# Shaping a minibinder for a TIGR01244 family phosphatase

The target is a TIGR01244 family phosphatase from Hyphomicrobiales.

Target sequence: MFFFRGSKPSIRKIDDRCSISGQIGVDDVKAIAEAGFKAIVCSRPDNEQSGQPAFADIAREARKHGLAAAHIPVSGFLTQSQAMRFRETMDAVDGPVLVYCLSGARAASLYSTYRK

Starting binder sequence: MSLEEMFDRMLDELERLVREGDSNLFAFLYYQVADAAIRLGPSDRIRRRLDRIRARARRKFAKDKLVQFVLEGADRPQ

Co-folded model of the target and the binder:
Amino acid sequence: MFFFRGSKPSIRKIDDRCSISGQIGVDDVKAIAEAGFKAIVCSRPDNEQSGQPAFADIAREARKHGLAAAHIPVSGFLTQSQAMRFRETMDAVDGPVLVYCLSGARAASLYSTYRK
Amino acid sequence: MSLEEMFDRMLDELERLVREGDSNLFAFLYYQVADAAIRLGPSDRIRRRLDRIRARARRKFAKDKLVQFVLEGADRPQ
Repeated sequence: MFFFRGSKPSIRKIDDRCSISGQIGVDDVKAIAEAGFKAIVCSRPDNEQSGQPAFADIAREARKHGLAAAHIPVSGFLTQSQAMRFRETMDAVDGPVLVYCLSGARAASLYSTYRK
Repeated sequence: MSLEEMFDRMLDELERLVREGDSNLFAFLYYQVADAAIRLGPSDRIRRRLDRIRARARRKFAKDKLVQFVLEGADRPQ
């Protein structure tokens, strides 16, 4: 396990395609790539809280490690457009994907619209 | 139209999804209802009804890791 409880985000495996976490940092991206993930999907809008890592910084680091990165920000109700964008993103990636937001709740809701 | 009526209709649907075993649609709808309950603050009656649905879903979907994750996060911010 490359993440320790406490100061690092806990990644919860849902199935072979999806794991969910709360907010990650730029410094977490290398370990995520080394764990075998092929993409990172952020469902958290930028600027929700002071000190929040910007998605662009996560995505830049992801690119350095060969990971795809997508931003599908969700606030409030999940829209059909967001679900369609998520399906397209998941379909474009062959392998496990990490989906995150603040707590993982929005990420779980997105995955519920894709899962078989 | 009232807040209470809106919640009762959503909770009726959640109960149906538990009975039918539709874990994906349950996880999706449950997230929406739980988020609305945090934001809108419905009555204690509605909160207790939601708690009973949560308990039923924990048992019905005990092996579904997505549903269990969603139920564990019911009181968290998004």

Every structure and outcome here is computed, and none comes from a binding measurement.

## The binder's second and fourth helices

Trial 1 changes the binder's valine 33 to threonine, at a helix 2 position with no steady target contact. Predicted binding is essentially unchanged. Thr33 makes no steady contact either, which may explain the indifference. The starting design remains the running best.

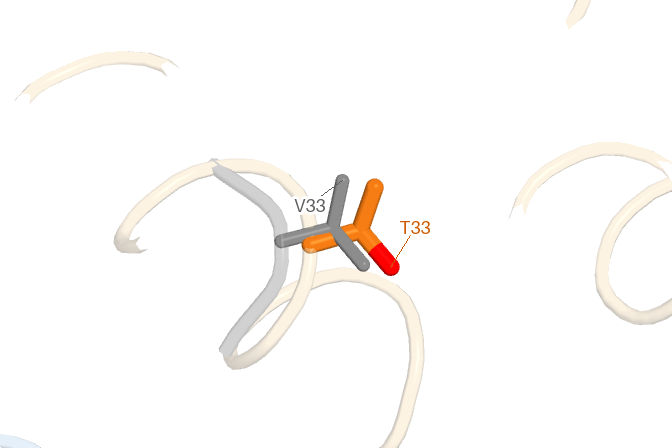
Valine 33 to threonine, with no target residue near enough to draw; close-ups show old side chains in gray, new ones in orange and target residues in blue. In every panel, a dashed line is a polar contact in that particular model; only those that persist from model to model count as bonds in the text.

Trial 2 changes leucine 66 to phenylalanine and phenylalanine 69 to lysine, both in helix 4. Leu66 lies against the target's Ile14, Ala108, Tyr111, Ser112 and Arg115, and Phe69 against its Arg12, Ile20, Gly104 and Ala108. Predicted binding is far weaker, and no reliable bound arrangement emerges. Crowding at 66 or a positive charge near Arg12 could be responsible.

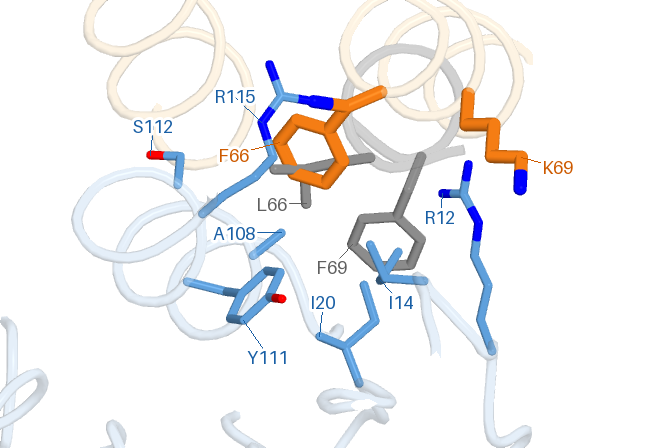
Leucine 66 to phenylalanine and phenylalanine 69 to lysine, near the target's Arg12, Ile14 and Ala108.

Trial 3 changes phenylalanine 28 to tyrosine and tyrosine 31 to arginine in helix 2. Phe28 touches the target's Leu78 and Thr113, and Tyr31 its Ala105, Arg106 and Ser109. The prediction comes out about level, and the running best stays. Tyr28 keeps only Leu78 and Arg31 only Ala105, so the contacts do not explain this tolerance.

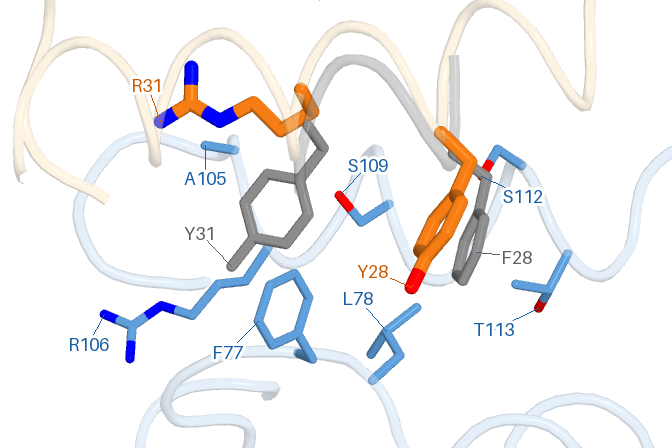
Phenylalanine 28 to tyrosine and tyrosine 31 to arginine, near the target's Leu78, Ala105 and Arg106.

## Around the target's Arg12, Ser103 and Arg115

Trial 4 changes serine 23 to isoleucine and phenylalanine 69 to asparagine. Ser23, in helix 2, hydrogen-bonds to the target's Arg115, while Phe69 covers the patch between its Arg12 and Ala108. The pair comes out behind in the prediction. Ile23 cannot make serine's side-chain bond and only grazes Arg115. Asn69 bonds to Arg12 but leaves the rest of the patch, the binder shifts, and its Glu72 loses a salt bridge to Arg12. Either change could contribute.

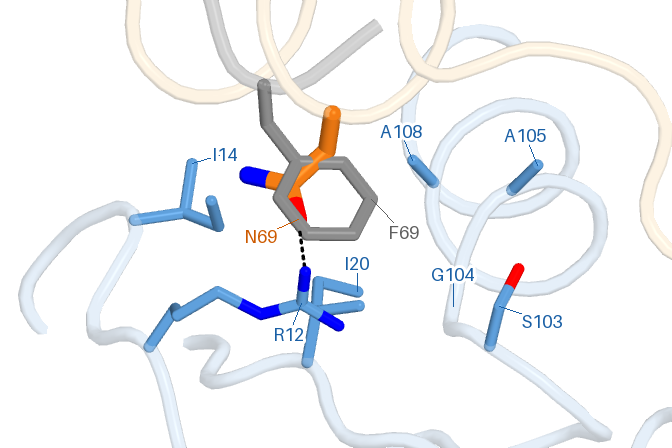
Phenylalanine 69 to asparagine, near the target's Arg12, Ile20 and Ala108.

Trial 5 changes glutamate 72 to glutamine, at the helix 4 position that forms that salt bridge. Predicted binding is weaker. Gln72 merely brushes the target's Arg12 and Ser103. Since glutamine has nearly the same shape, the missing negative charge is the likely cause.

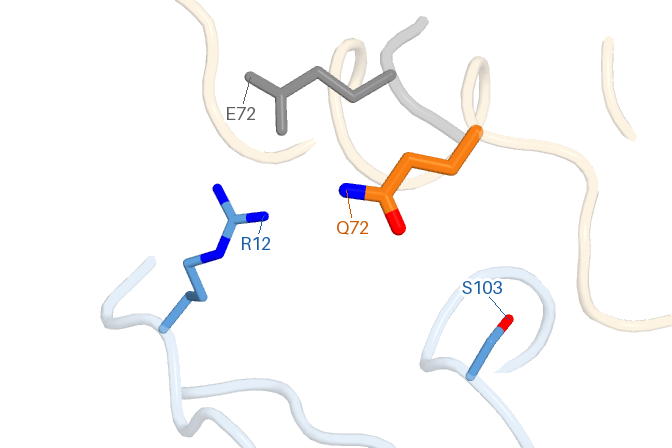
Glutamate 72 to glutamine, beside the target's Arg12 and Ser103.

Trial 6 changes phenylalanine 28 to threonine and aspartate 64 to tyrosine. Phe28 rests on the target's Leu78 and Thr113, and Asp64, in a loop, forms a salt bridge with its Arg115. This variant falls far behind in the prediction, without a dependable placement on the target. Losing the ring, the charge or both may be the cause.

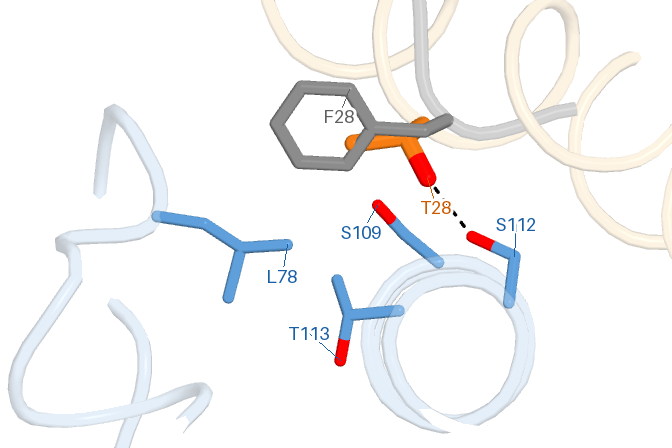
Phenylalanine 28 to threonine, near the target's Leu78 and Thr113.

Trial 7 changes glycine 73 to asparagine, at a helix 4 position with no steady target contact. Predicted binding is stronger, and this becomes the running best. Asn73 lightly touches the target's Ser103 and Ala105, while the binder's tail trades its earlier contacts for a hydrogen bond from Gln78 to Ser103. The new side chain may begin to fill a gap, and replacing flexible glycine may steady the helix.

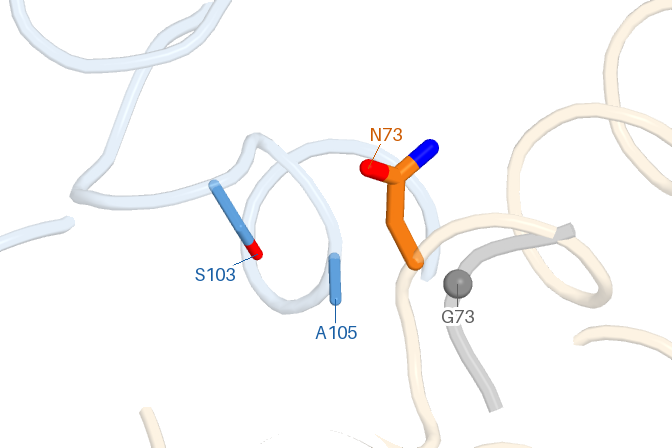
Glycine 73 to asparagine, beside the target's Ser103 and Ala105.

Trial 8 changes aspartate 35 to glutamate and aspartate 64 to alanine. Asp35, in helix 2, skims the target's Gly76, and Asp64 pairs with its Arg115. The prediction puts this design far behind. Glu35 reaches the target's Gly76 and Phe77, but Ala64 has no steady contact, and the binder's Ser23, Asn24 and Leu66 all lose interactions with Arg115. Asp64 may hold that arginine in place for its neighbours, though its effect is not isolated.

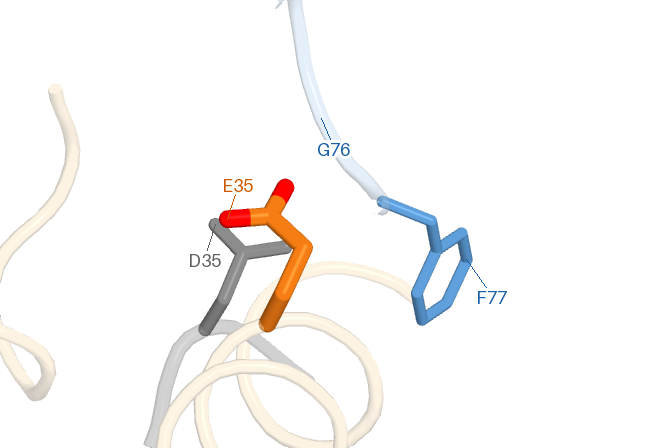
Aspartate 35 to glutamate, beside the target's Gly76 and Phe77.

Trial 9 changes asparagine 24 to methionine and glutamate 72 to glutamine. Asn24, in helix 2, hydrogen-bonds to both the backbone and side chain of the target's Arg115, and Glu72 pairs with its Arg12. Predicted binding is far weaker, and the binder's position becomes uncertain. Gln72 alone was a smaller setback in an earlier design, suggesting that methionine, unable to reproduce asparagine's bonds, adds to the loss.

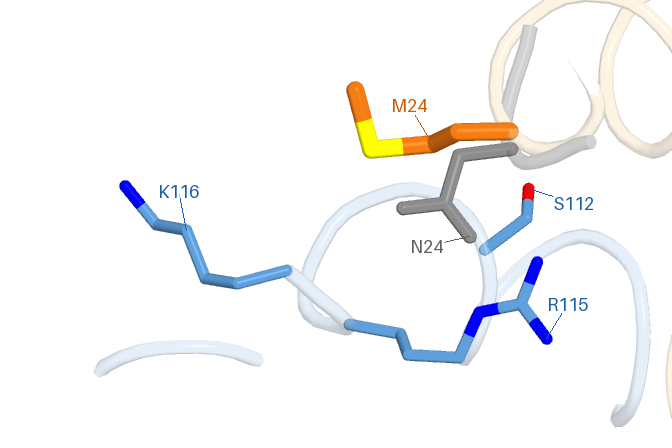
Asparagine 24 to methionine, near the target's Ser112, Arg115 and Lys116.

## The target's Ala108 patch and its surroundings

Trial 10 changes valine 18 to leucine and phenylalanine 69 to valine. Val18, in helix 1, has no steady target contact, whereas Phe69 touches the target's Arg12, Ile20, Gly104 and Ala108. The pair comes out ahead in the prediction, and both changes join the running best. Leu18 stays off the interface, and Val69 keeps Arg12 and Ala108. In helix 2, the binder's Gln32, Asp35 and Ala36 gain contacts with the target's Leu78, Gly76 and Phe77, respectively. A smaller nonpolar residue at 69 may let the binder settle better, although Leu18 could help from within.

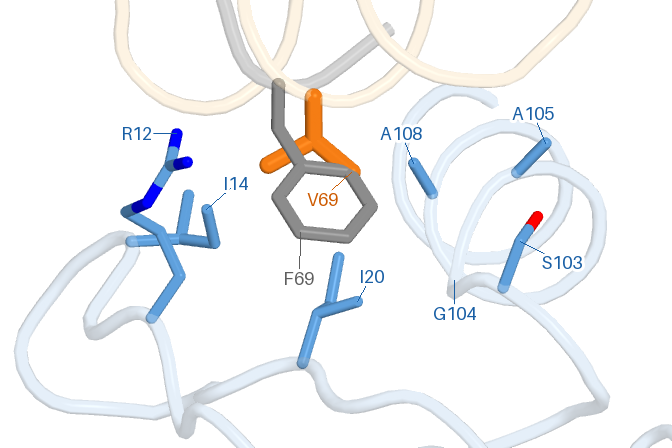
Phenylalanine 69 to valine, near the target's Arg12, Gly104 and Ala108.

Trial 11 changes aspartate 35 to leucine and leucine 66 to tyrosine. Asp35 now rests on the target's Gly76, and Leu66 sits among its Ile14, Ala108, Tyr111, Ser112 and Arg115. Predicted binding drops sharply, with no trustworthy complex. As in trial 2, a ring may be too bulky at 66, but both trials include another change.

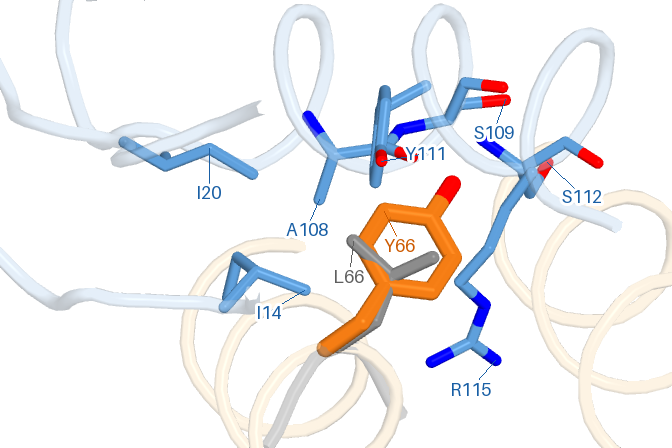
Leucine 66 to tyrosine, laid onto the earlier design's pose, near the target's Ile14, Ala108 and Tyr111.

Trial 12 changes arginine 39 to serine and valine 69 to lysine. Arg39, in helix 2, only grazes the target's Gly76, while Val69 touches its Arg12 and Ala108. The result is far behind in the prediction. Ser39 makes no steady contact. Lys69 reaches the target's Ile20, Gly104 and Ala108 and bonds to its Ser103 backbone, but brings a positive charge close to Arg12. The binder's Asn73 also loses its contacts. Repulsion plausibly outweighs the new bond.

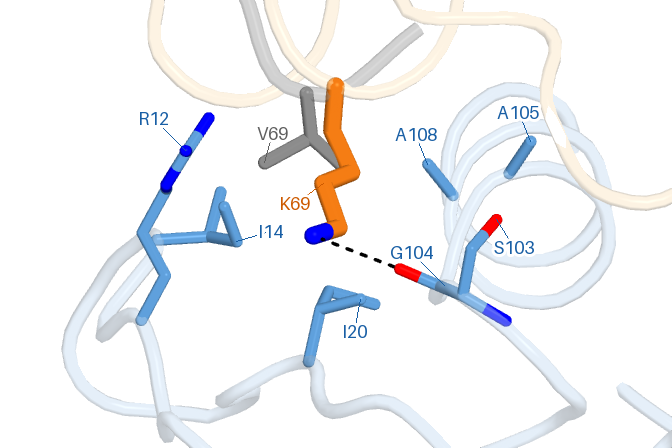
Valine 69 to lysine, near the target's Arg12, Ser103 and Ala108.

Trial 13 changes asparagine 24 to serine and arginine 39 to alanine. Asn24 grips the target's Arg115, and Arg39 lies at the edge of its Gly76. Predicted binding weakens. Ser24 keeps a hydrogen bond to Arg115 but loses the backbone bond and the packing, while Ala39 has no steady contact. Serine may be too short, though losing Arg39 could also matter.

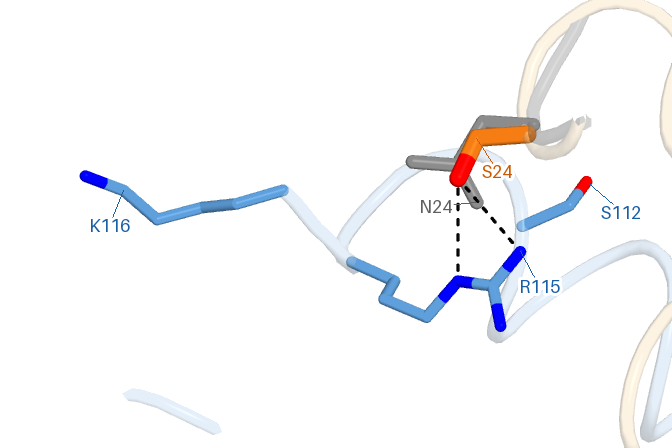
Asparagine 24 to serine, near the target's Ser112, Arg115 and Lys116.

## Beside the target's Gly76, Ala105 and Ile14

Trial 14 changes tyrosine 31 to tryptophan. Tyr31 lies on the target's Ala105, Arg106 and Ser109 and now hydrogen-bonds to its Gly76 backbone. Predicted binding is far weaker. Trp31 keeps that packing and adds the target's Val74 and Gly76, but the hydrogen bond disappears, as do the contacts of the binder's Asp35 and Ala36. The larger ring may wedge helix 2 away from the target's loop.

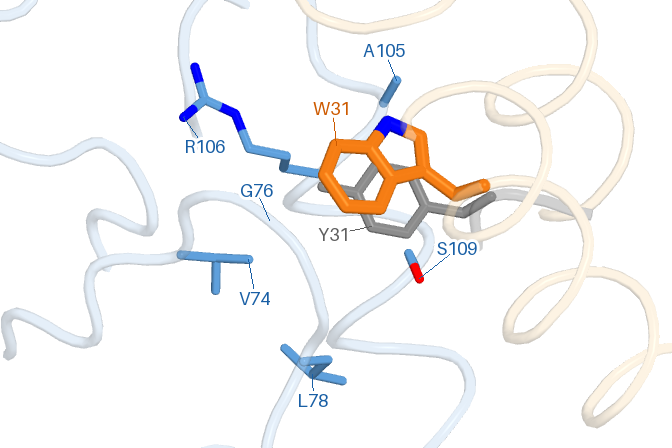
Tyrosine 31 to tryptophan, near the target's Val74, Gly76 and Arg106.

Trial 15 changes leucine 66 to isoleucine, in the site lined by the target's Ile14, Ala108, Tyr111, Ser112 and Arg115. It comes out behind in the prediction. Ile66 touches the same residues, but the binder's Ser23 loses its bond to Arg115 and its Tyr31 leaves the target's Ala105. Branching closer to the backbone may subtly alter how the binder sits.

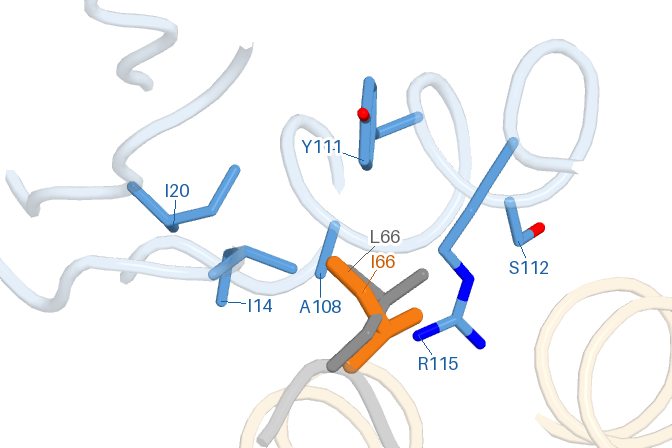
Leucine 66 to isoleucine, near the target's Ile14, Ala108 and Tyr111.

Trial 16 changes aspartate 35 to serine and lysine 65 to proline. Asp35 touches the target's Gly76, and Lys65, at the start of helix 4, touches its Ile14. Predicted binding is stronger, so the running best takes both changes. Ser35 lies against the target's Phe77, Pro65 covers its Arg12 as well as Ile14, and the binder's Val69 reaches the target's Gly104. Proline often suits a helix's first turn and here removes a positive charge near Arg12, but serine may share the credit.

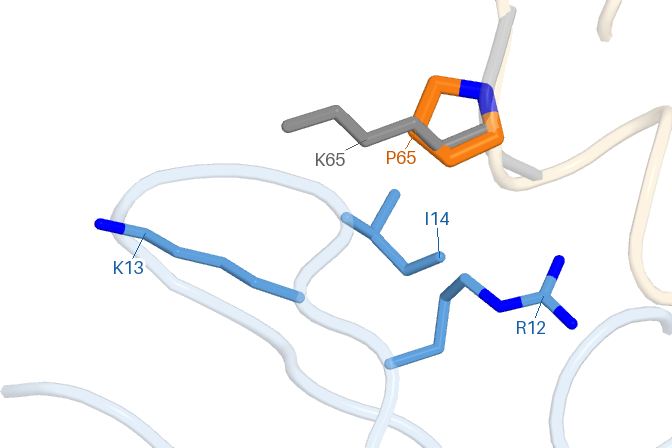
Lysine 65 to proline, beside the target's Arg12, Lys13 and Ile14.

Trial 17 changes tyrosine 31 to leucine, replacing the residue that links the target's Gly76 backbone with its Ala105, Arg106 and Ser109. The prediction places it behind. Leu31 keeps only Ala105, and the binder's Gln32 and Ser35 lose the target's Leu78 and Phe77. Leucine may lack the reach and polar tip shared by tyrosine and by the arginine tolerated in trial 3.

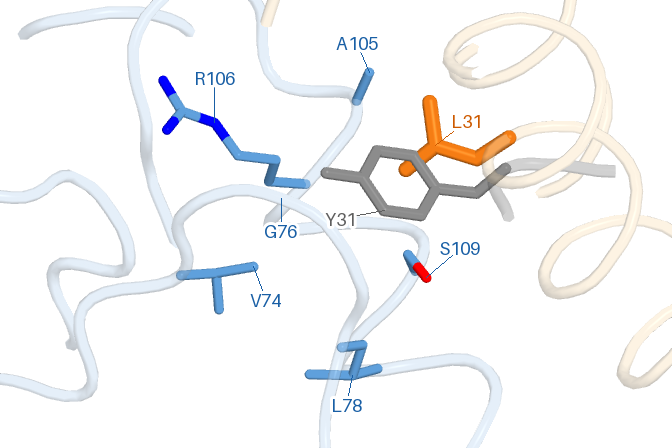
Tyrosine 31 to leucine, near the target's Gly76, Ala105 and Arg106.

Trial 18 changes asparagine 73 to serine and alanine 74 to methionine. Asn73 now rests on the target's Ser103 and Ala105, and Ala74, in the following loop, just brushes Ala105. Predicted binding is weaker. Ser73 keeps both contacts and bonds to the Ser103 backbone, and Met74 lies on Ala105, while the binder's Val69 loses the target's Gly104. These contacts do not clearly explain the decline.

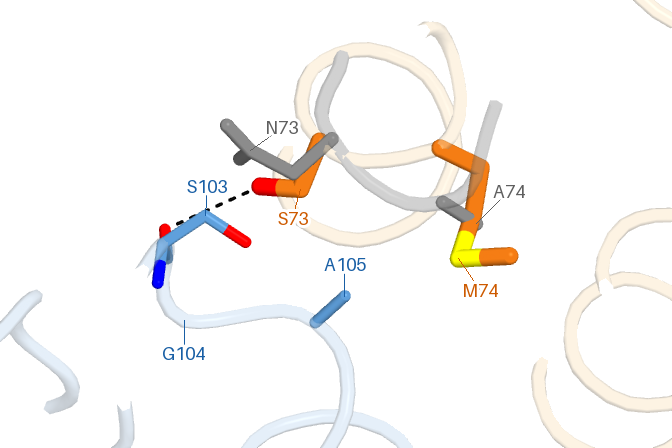
Asparagine 73 to serine and alanine 74 to methionine, beside the target's Ser103, Gly104 and Ala105.

## The whole interface

The best design overall comes from trial 16 and carries Leu18, Ser35, Pro65, Val69 and Asn73. Its predicted binding is far stronger than the starting design's, and its interface is modelled with confidence.

Final binder sequence: MSLEEMFDRMLDELERLLREGDSNLFAFLYYQVASAAIRLGPSDRIRRRLDRIRARARRKFAKDPLVQVVLENADRPQ

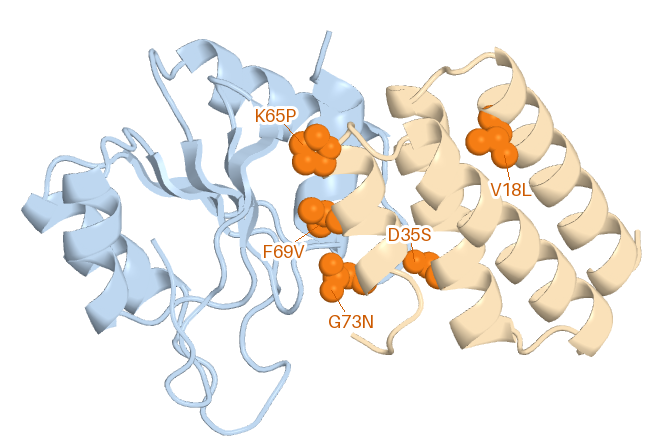
The final complex, with the target in pale blue, the binder in pale orange and side chains that differ from the start as orange spheres.

The predictions favor acidic and polar partners for the target's exposed arginines. The binder's Glu72 pairs with Arg12, and its Asp64, supported by hydrogen bonds from Ser23 and Asn24, holds Arg115. Removing these charges or placing lysine at 69 is best avoided, though only the Glu72 change was tested alone.

Along helix 4, the predictions favor compact side chains against the target's Ile14 and Ala108: proline at 65, valine at 69, and leucine rather than isoleucine or an aromatic ring at 66. Asparagine is preferred to glycine at 73, beside the target's Ser103 and Ala105.

Along helix 2, the favored design keeps an aromatic ring at 28 on the target's Leu78, with Gln32 and the small Ser35 and Ala36 against its Phe77. At 31, tyrosine's ring and bond to the target's Gly76 are preferred to tryptophan's bulk or leucine's short reach. Throughout, fit and charge appear to matter more than simply touching more of the target.